Designing a nanobody against XerC

The nanobody covers a patch of the target where a proline-rich loop lies beside a helix, offering aromatic and aliphatic side chains bordered by charged ones. The target is the tyrosine recombinase XerC from Mycobacteriales, possibly just one domain of it. All structures and outcomes here are computed, not measured, with each sequence change judged from a prediction of the interface.

Target sequence: MTGDRYPDQQMPFAEPLPPQWQRFADLREDLLLNYSYNTARAYWNDLDEWFRWAVERDKDVLRLTEKDKKQYVALLRRRKYSESTIRRRTVTLRLLYRIKKNGRKNG

Starting nanobody: EVQLQASGGGLVQAGGSLRLSCAASRSISSMLAMGWYRQAPGKQRELVASITSGGRKYYPDSVKGRFAISRDNAENTVYLQMNSLKPEDTAVYYCNTLGKGLRLFWGQGTQVTVSS

Predicted starting complex, target first:
């Protein structure tokens, strides 16, 4: 909530998403506020790729099944992404889901 | 970068219809979503229709059943068909795209005025 200095660094999530995806946007912001700018930018890119993949296949990025996740990982391997990149993207989605779960504990 | 040109606005009597067009300078088949928003004087800009790359459409309750979004990938154009117009629909209408990096790109607005 503080720090007008962060907009001067062109935070990747400054623009609002269309309202049907507001819950994803809110959870993403909640997650990324826990990290430095450079780390948050990397995790934002990871979530951007998951979101794009989900929308293109008419899926809800907040409710991906294990089959869905395996399909995305298989795509990344076909496109020759490094295993470290694949692992990071998988971890980032898992972190997002953890924020989603914890937020529901307090309503 | 994509450039968007909205057109088709004008003056129409209540109960009438208008069709807005939004032409893109690049292929729209690669955009995650395209949308129409409106802004009346003194009010915040609000979404009135969107369509995803997968074809999924979304409308807020205020226009559901009256407005229809569609796209023509061959023409790089998104349309908003507005039926049963009300004076409350008077606003500047904008189109946008949700592109790479989850960034929104906005077109110029087109004025729609619905007289009672």

Residues are numbered sequentially along each chain, without an antibody numbering scheme. At the start, the binder's CDR1 sets Leu32 against target Phe51 and Arg52, while its CDR2 reaches target Gln20, Trp21, Val55 and Asp58. Its CDR3 lies across target Glu15, Leu17, Pro18, Trp21, Trp44, Asp48 and Phe51. Each step makes substitutions in the running best, initially this starting design, and is compared with it.

1. Is the K57I + L104V variant predicted to bind the target worse? Yes, worse. Binder Lys57 in CDR2 has no steady contact to lose, but Leu104 in CDR3 rests on target Pro18 and hydrogen-bonds through the backbone to Glu15. The variant has no reliable placement on the target, so its new contacts cannot be read, and neither substitution can be singled out. The starting design stays.

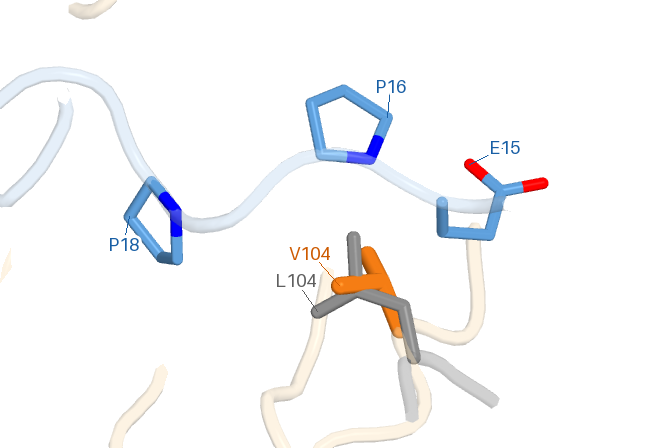
L104V beside target Glu15, Pro16 and Pro18, with the old side chain in gray, the new one in orange and the target's residues in blue. In every panel, a dashed line is a polar contact in that particular model; the text counts only contacts that most of the models share.

2. Is L32E + R56N + L102F likely to make the binder stickier? No, it is predicted to be less sticky. Binder Leu32 lies against target Phe51 and Arg52, binder Arg56 forms a salt bridge with target Asp58, and binder Leu102 nestles among target Leu17, Trp44, Asp48 and Phe51. No trustworthy arrangement emerges for the variant. An acid beside an aromatic ring, a missing positive charge or a bulkier side chain could each be responsible, and all are dropped.

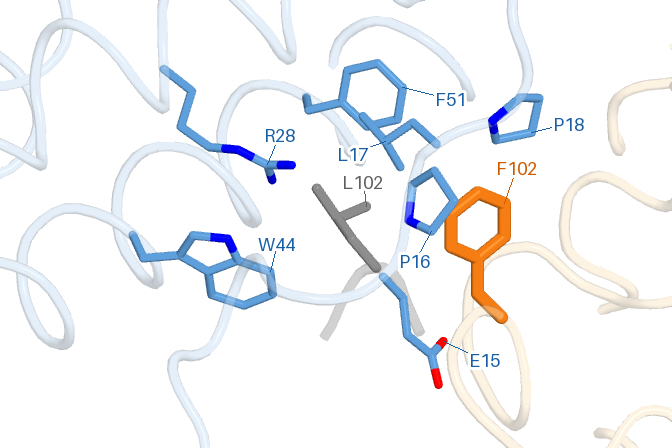
L102F, laid onto the earlier design's pose, near target Leu17, Trp44 and Phe51.

3. Should I prioritize M31F + G54L + K100R when choosing which binders to make? Yes, predicted binding rises. Binder Gly54 only grazes target Glu56, whereas leucine there lies against target Arg57 and Asp58. Binder Lys100 hardly reaches target Arg52, whereas arginine gains a backbone hydrogen bond to it and a salt bridge with Glu56. Position 31 makes no steady contact either way. Elsewhere, binder Leu32 trades target Phe51 for Glu56, and binder Arg103 pairs with target Glu15. Fuller coverage of the helix end plausibly helps, though the credit cannot be divided. This becomes the running best.

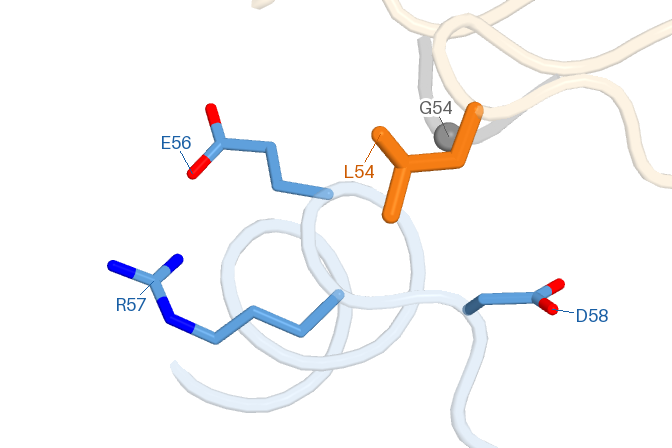
G54L alongside target Glu56, Arg57 and Asp58.

4. Does R56K + L104V compromise predicted binding? Yes, severely. In the running best, binder Arg56 holds its salt bridge with target Asp58, and binder Leu104 touches target Pro18. Lysine keeps the charge and valine stays hydrophobic, yet the model cannot place the variant with confidence. The contacts do not explain so large a fall from such mild changes, and the pair is not adopted.

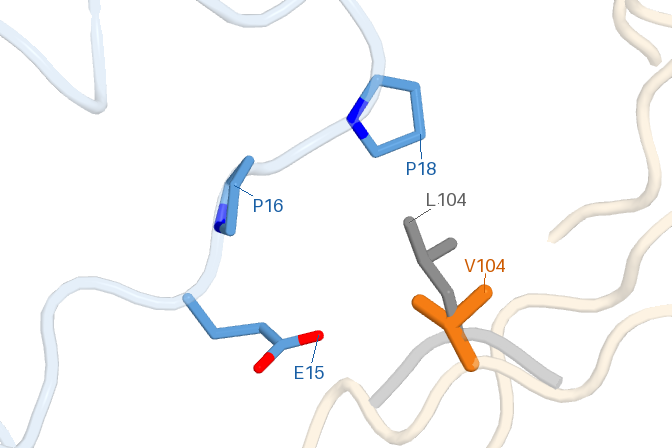
L104V, laid onto the earlier design's pose, near target Glu15, Pro16 and Pro18.

5. Would Y58H + L104V strengthen the binder's modelled grip? Yes, it strengthens it. In CDR2, binder Tyr58 lies against target Gln20, while histidine meets target Asp58 instead. Binder Val104 keeps the leucine's contact with target Pro18. The binder's framework Tyr37 now touches Pro18 and hydrogen-bonds to Gln20, while binder Ala33, Leu47 and Ser50 give up contacts with target Trp21, Pro19 and Gln20, respectively. The gain may come from this reseating on the loop. Valine at 104 is evidently acceptable with the right partner, and both substitutions carry forward.

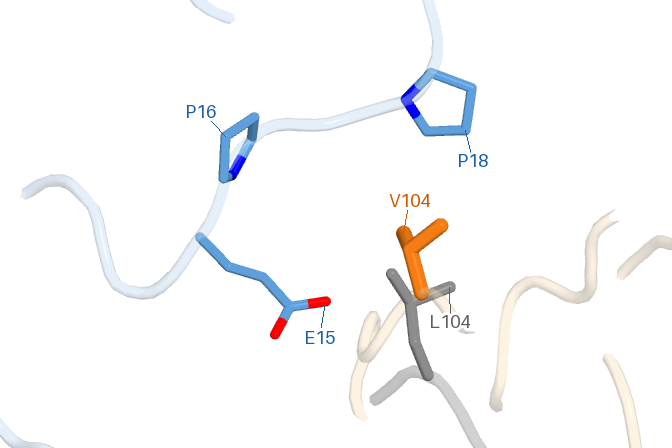
L104V next to target Glu15, Pro16 and Pro18.

6. Is the A33V + R103S variant expected to bind worse? Yes, far worse. Binder Ala33 in CDR1 just brushes target Trp21 and Val55, and binder Arg103 in CDR3 by now has only a faint contact with target Glu15. The variant finds no dependable position. Valine might crowd a space that suits alanine, but such light contacts reveal little about the cause. The running best stands.

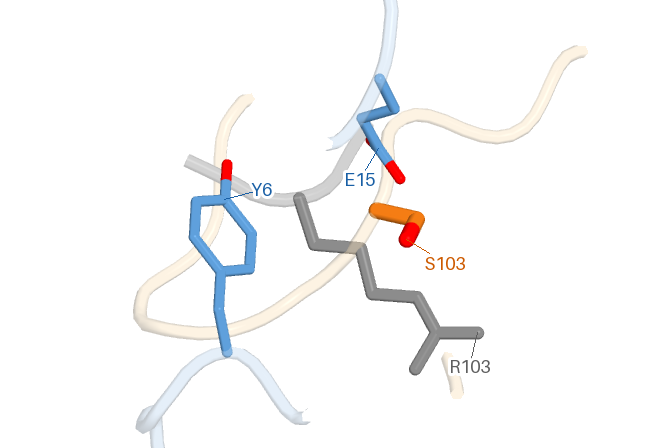
R103S, laid onto the earlier design's pose, with target Tyr6 and Glu15.

7. Is R100K + L102E likely to make the binder stickier? No, the prediction is much less sticky. Binder Arg100 forms a salt bridge with target Glu56, and binder Leu102 sits against target Asp48, Phe51 and Arg52. No convincing complex is predicted for the variant. Glutamate would bring a negative charge beside an aromatic ring and another acid, and lysine may hold Glu56 less well than arginine. Neither is kept.

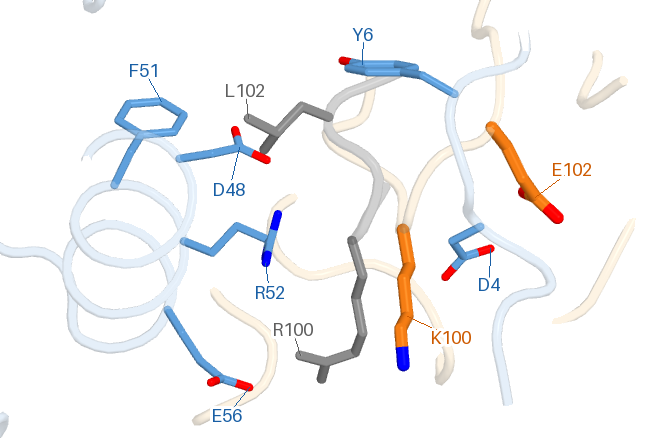
L102E + R100K, laid onto the earlier design's pose, facing target Asp48, Phe51, Arg52 and Glu56.

8. Should I prioritize L32I + L54V? No, deprioritize it, because predicted binding falls sharply. Binder Leu32 covers target Arg52, Val55 and Glu56, and binder Leu54 covers target Glu56 and Arg57. The variant's placement is too uncertain to show what replaces these contacts. Both new side chains are hydrophobic but branch nearer the backbone, which suggests that shape or reach matters in at least one of these spots. Both leucines stay.

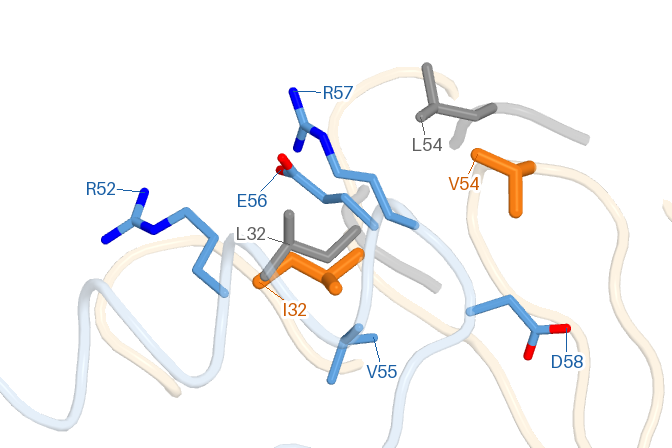
L32I + L54V by target Arg52, Val55, Glu56, Arg57 and Asp58.

9. Does R100V + L102I compromise predicted binding? Yes, heavily. Valine cannot reproduce the salt bridge between binder Arg100 and target Glu56, and isoleucine reshapes the side chain that binder Leu102 presents to target Asp48, Phe51 and Arg52. The model settles on no credible fit. Either the lost polar group or the altered branching could account for that, and the running best is unchanged.

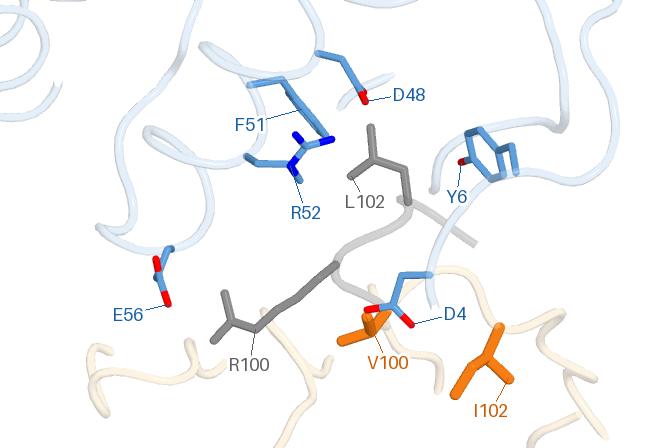
L102I + R100V, laid onto the earlier design's pose, opposite target Asp48, Phe51, Arg52 and Glu56.

10. Would R56K + K57I strengthen the modelled grip? Yes, it is predicted to hold more firmly. Binder Arg56 now lies along target Arg57 and Asp58 and hydrogen-bonds to the backbone of Arg57. Lysine keeps the packing without that bond. Binder position 57 only skims target Asp58, as either lysine or isoleucine. These contacts do not explain the gain. Each substitution belonged to a losing variant earlier, in step 4 or step 1, so their effect seems to depend on the surrounding sequence. Both join the running best.

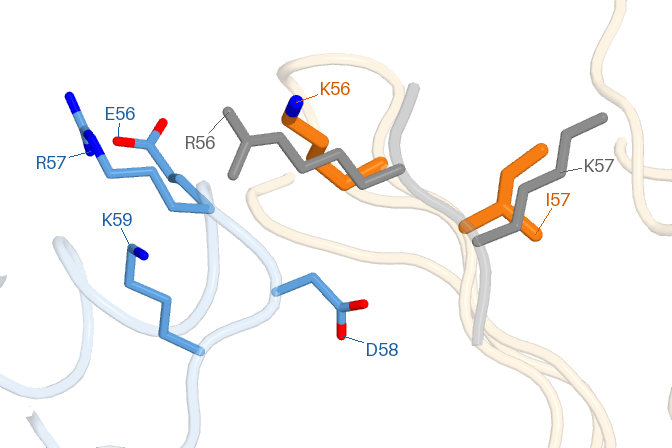
R56K + K57I near target Glu56, Arg57, Asp58 and Lys59.

11. Is the A33S + S50G + S53D variant predicted to bind worse? Yes, much worse. Binder Ala33 is in light contact with target Trp21 and Val55, and binder Ser50 with target Gln20, while binder Ser53 in CDR2 hydrogen-bonds to target Glu56. The variant cannot be docked with any certainty. Aspartate at 53 would replace a hydrogen-bond donor with a charge that repels Glu56, a plausible cause though not an isolated one. All three are set aside.

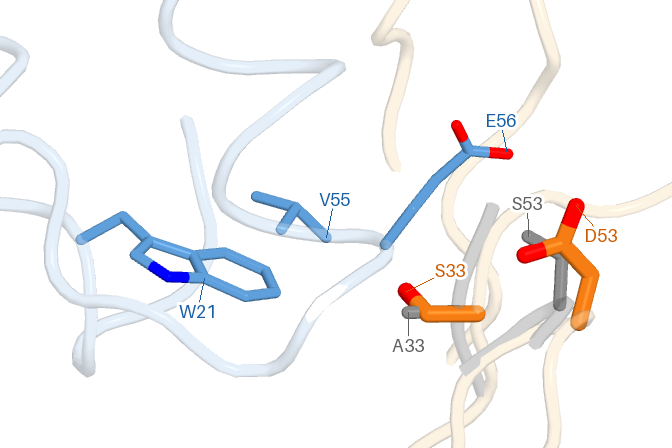
S53D + A33S, laid onto the earlier design's pose, with target Trp21, Val55 and Glu56.

12. Is L32T + S50N + L98G likely to make the binder stickier? No, it is expected to be far less sticky. Binder Leu32 rests on target Arg52, Val55 and Glu56, and binder Leu98 in CDR3 on target Trp21 and Phe51. Binder Ser50 scarcely meets target Gln20. No reliable binding mode remains. Threonine and glycine would strip hydrophobic bulk from the middle of the interface, which may well be the reason. The running best is retained.

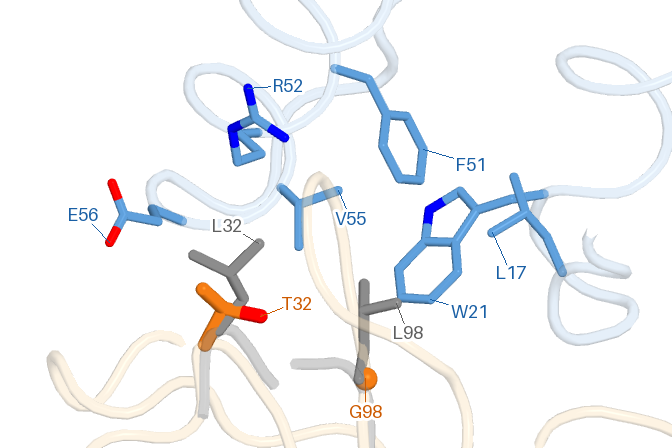
L32T + L98G, laid onto the earlier design's pose, among target Trp21, Phe51, Arg52 and Val55.

13. Should I prioritize I57G + L102N? No, computed binding drops steeply. Binder Ile57 has only a glancing contact with target Asp58, while binder Leu102 presses against target Asp48, Phe51 and Arg52. Where the variant would sit is unclear. Asparagine is close to leucine in size but polar, probably a poorer partner for the Phe51 ring, and glycine could also loosen CDR2. Neither goes forward.

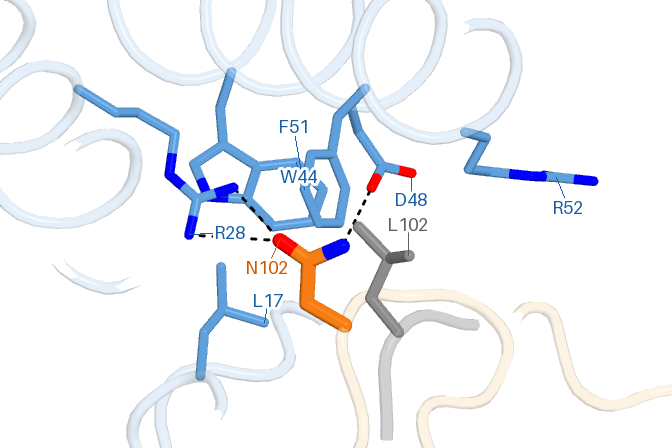
L102N with target Leu17, Trp44, Asp48, Phe51 and Arg52.

14. Does S50K + R100G compromise predicted binding? Yes, it weakens it. Binder Ser50 barely reaches target Gln20, whereas lysine forms a salt bridge with target Asp58. Binder Arg100 has a salt bridge with target Glu56 and a backbone hydrogen bond to Arg52, whereas glycine merely grazes Asp48 and Arg52. The binder shifts, and its Leu98, Gly101 and Leu102 gain contacts with target Val55, Asp48 and Phe24, respectively. However, its framework Tyr37 loses hold of target Pro19 and Gln20, and its Leu47 leaves Gln20. The new contacts apparently fail to repay the losses, so the running best stays.

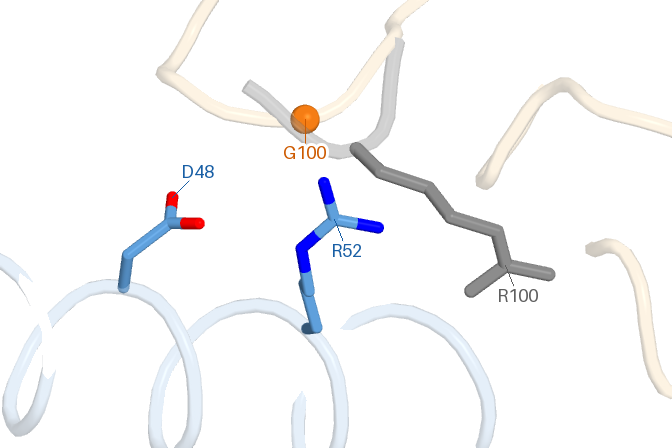
R100G near target Asp48 and Arg52, with the old binder laid onto the new pose.

15. Would L32V + T52Y strengthen the modelled grip? No, it weakens it greatly. Binder Leu32 spans target Arg52, Val55 and Glu56, while binder Thr52 in CDR2 tucks against target Glu56 and hydrogen-bonds to its backbone. The prediction offers no firm placement for the variant. Valine may fall short of the helix, or tyrosine may be too large for the threonine's close fit. Both are discarded.

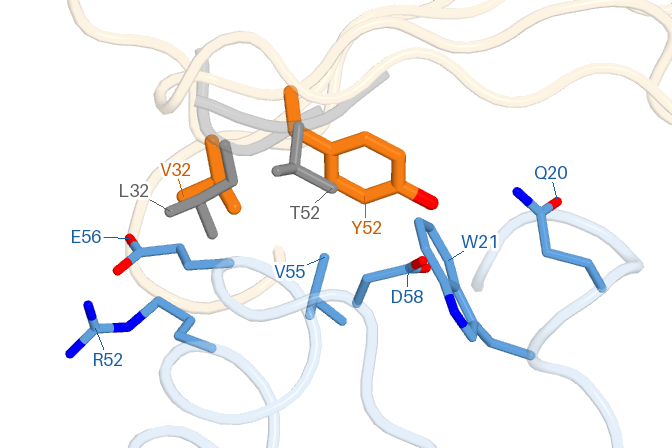
T52Y + L32V around target Trp21, Arg52, Val55, Glu56 and Asp58.

16. Is the L32Q + L102E variant expected to bind worse? Yes, by a wide margin. Binder Leu32 and Leu102 together cover the target helix at Asp48, Phe51, Arg52, Val55 and Glu56. With both made polar, no believable complex results. The target's charged neighbours might seem to invite polar partners, but the likelier reading is that the leucines suit the carbon-rich surface around Phe51 and Val55. They remain in place.

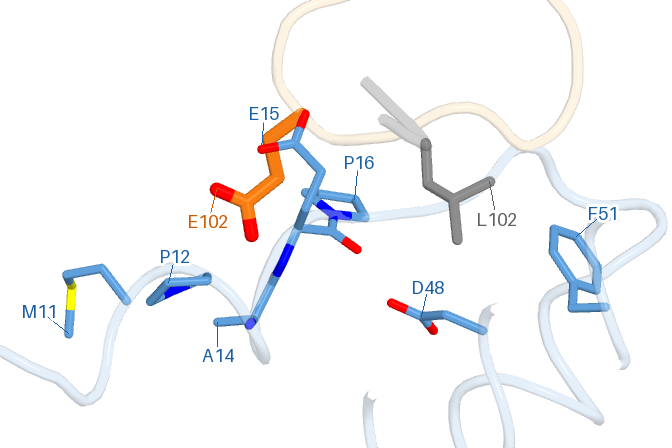
L102E, laid onto the earlier design's pose, near target Glu15, Pro16, Asp48 and Phe51.

17. Is R100Y + R103E likely to make the binder stickier? Yes, it is predicted to be stickier. Binder Tyr100 keeps the arginine's backbone hydrogen bond to target Arg52, adds packing against that residue, and exchanges the salt bridge with target Glu56 for a hydrogen bond. Binder Arg103 only brushes target Glu15, and glutamate there has no steady contact. A ring lying on Arg52 while still engaging Glu56 is a plausible source of the gain, although R103E may contribute. Both are kept.

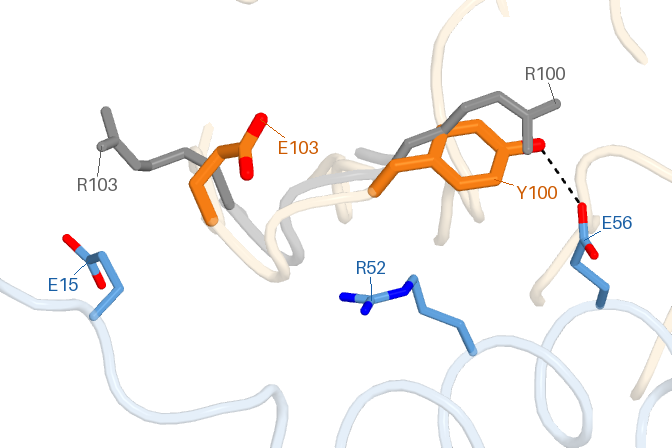
R100Y + R103E with target Glu15, Arg52 and Glu56.

The design from step 17 is the best overall. It is predicted to bind far better than the start, with a confidently modelled interface, and carries M31F + G54L + R56K + K57I + Y58H + K100Y + R103E + L104V.

Final nanobody: EVQLQASGGGLVQAGGSLRLSCAASRSISSFLAMGWYRQAPGKQRELVASITSLGKIHYPDSVKGRFAISRDNAENTVYLQMNSLKPEDTAVYYCNTLGYGLEVFWGQGTQVTVSS

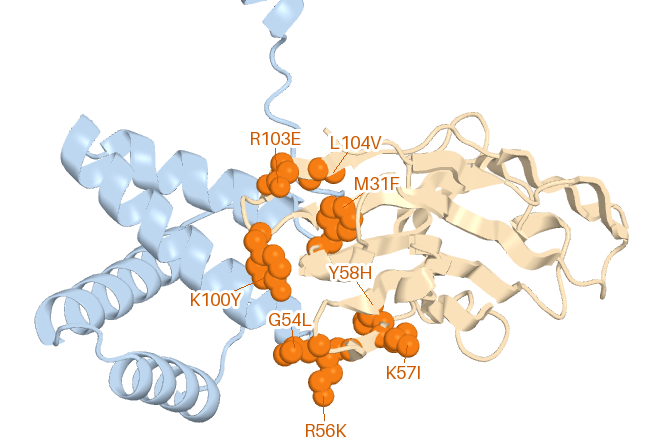
The whole final complex, with the target in pale blue, the binder in pale orange and side chains that differ from the start as orange spheres.

What does this target want from a binder? The predictions favor leucines at binder positions 32, 98 and 102, covering target Trp21, Phe51, Val55 and their neighbours. Around target Glu56 they favor small hydrogen-bonding side chains at binder Thr52 and Ser53, with Leu54 and Lys56 reaching on to target Arg57 and Asp58. Binder position 100 does well with a long side chain that can hydrogen-bond to Glu56, and tyrosine also covers Arg52. On the target loop from Leu17 to Gln20, they favor hydrophobic cover from binder Val104 and framework Tyr37, Leu47 and Trp106, with Tyr37 hydrogen-bonding to Gln20.

The predictions disfavor every variant tried that replaces binder Leu32 or Leu102, even with isoleucine. They also argue against glycine at binder position 98, glycine or valine at 100, a large ring at 52 and an acid at 53. Each of these warnings comes from combined substitutions, and a change that loses in one combination can be part of a predicted gain in another.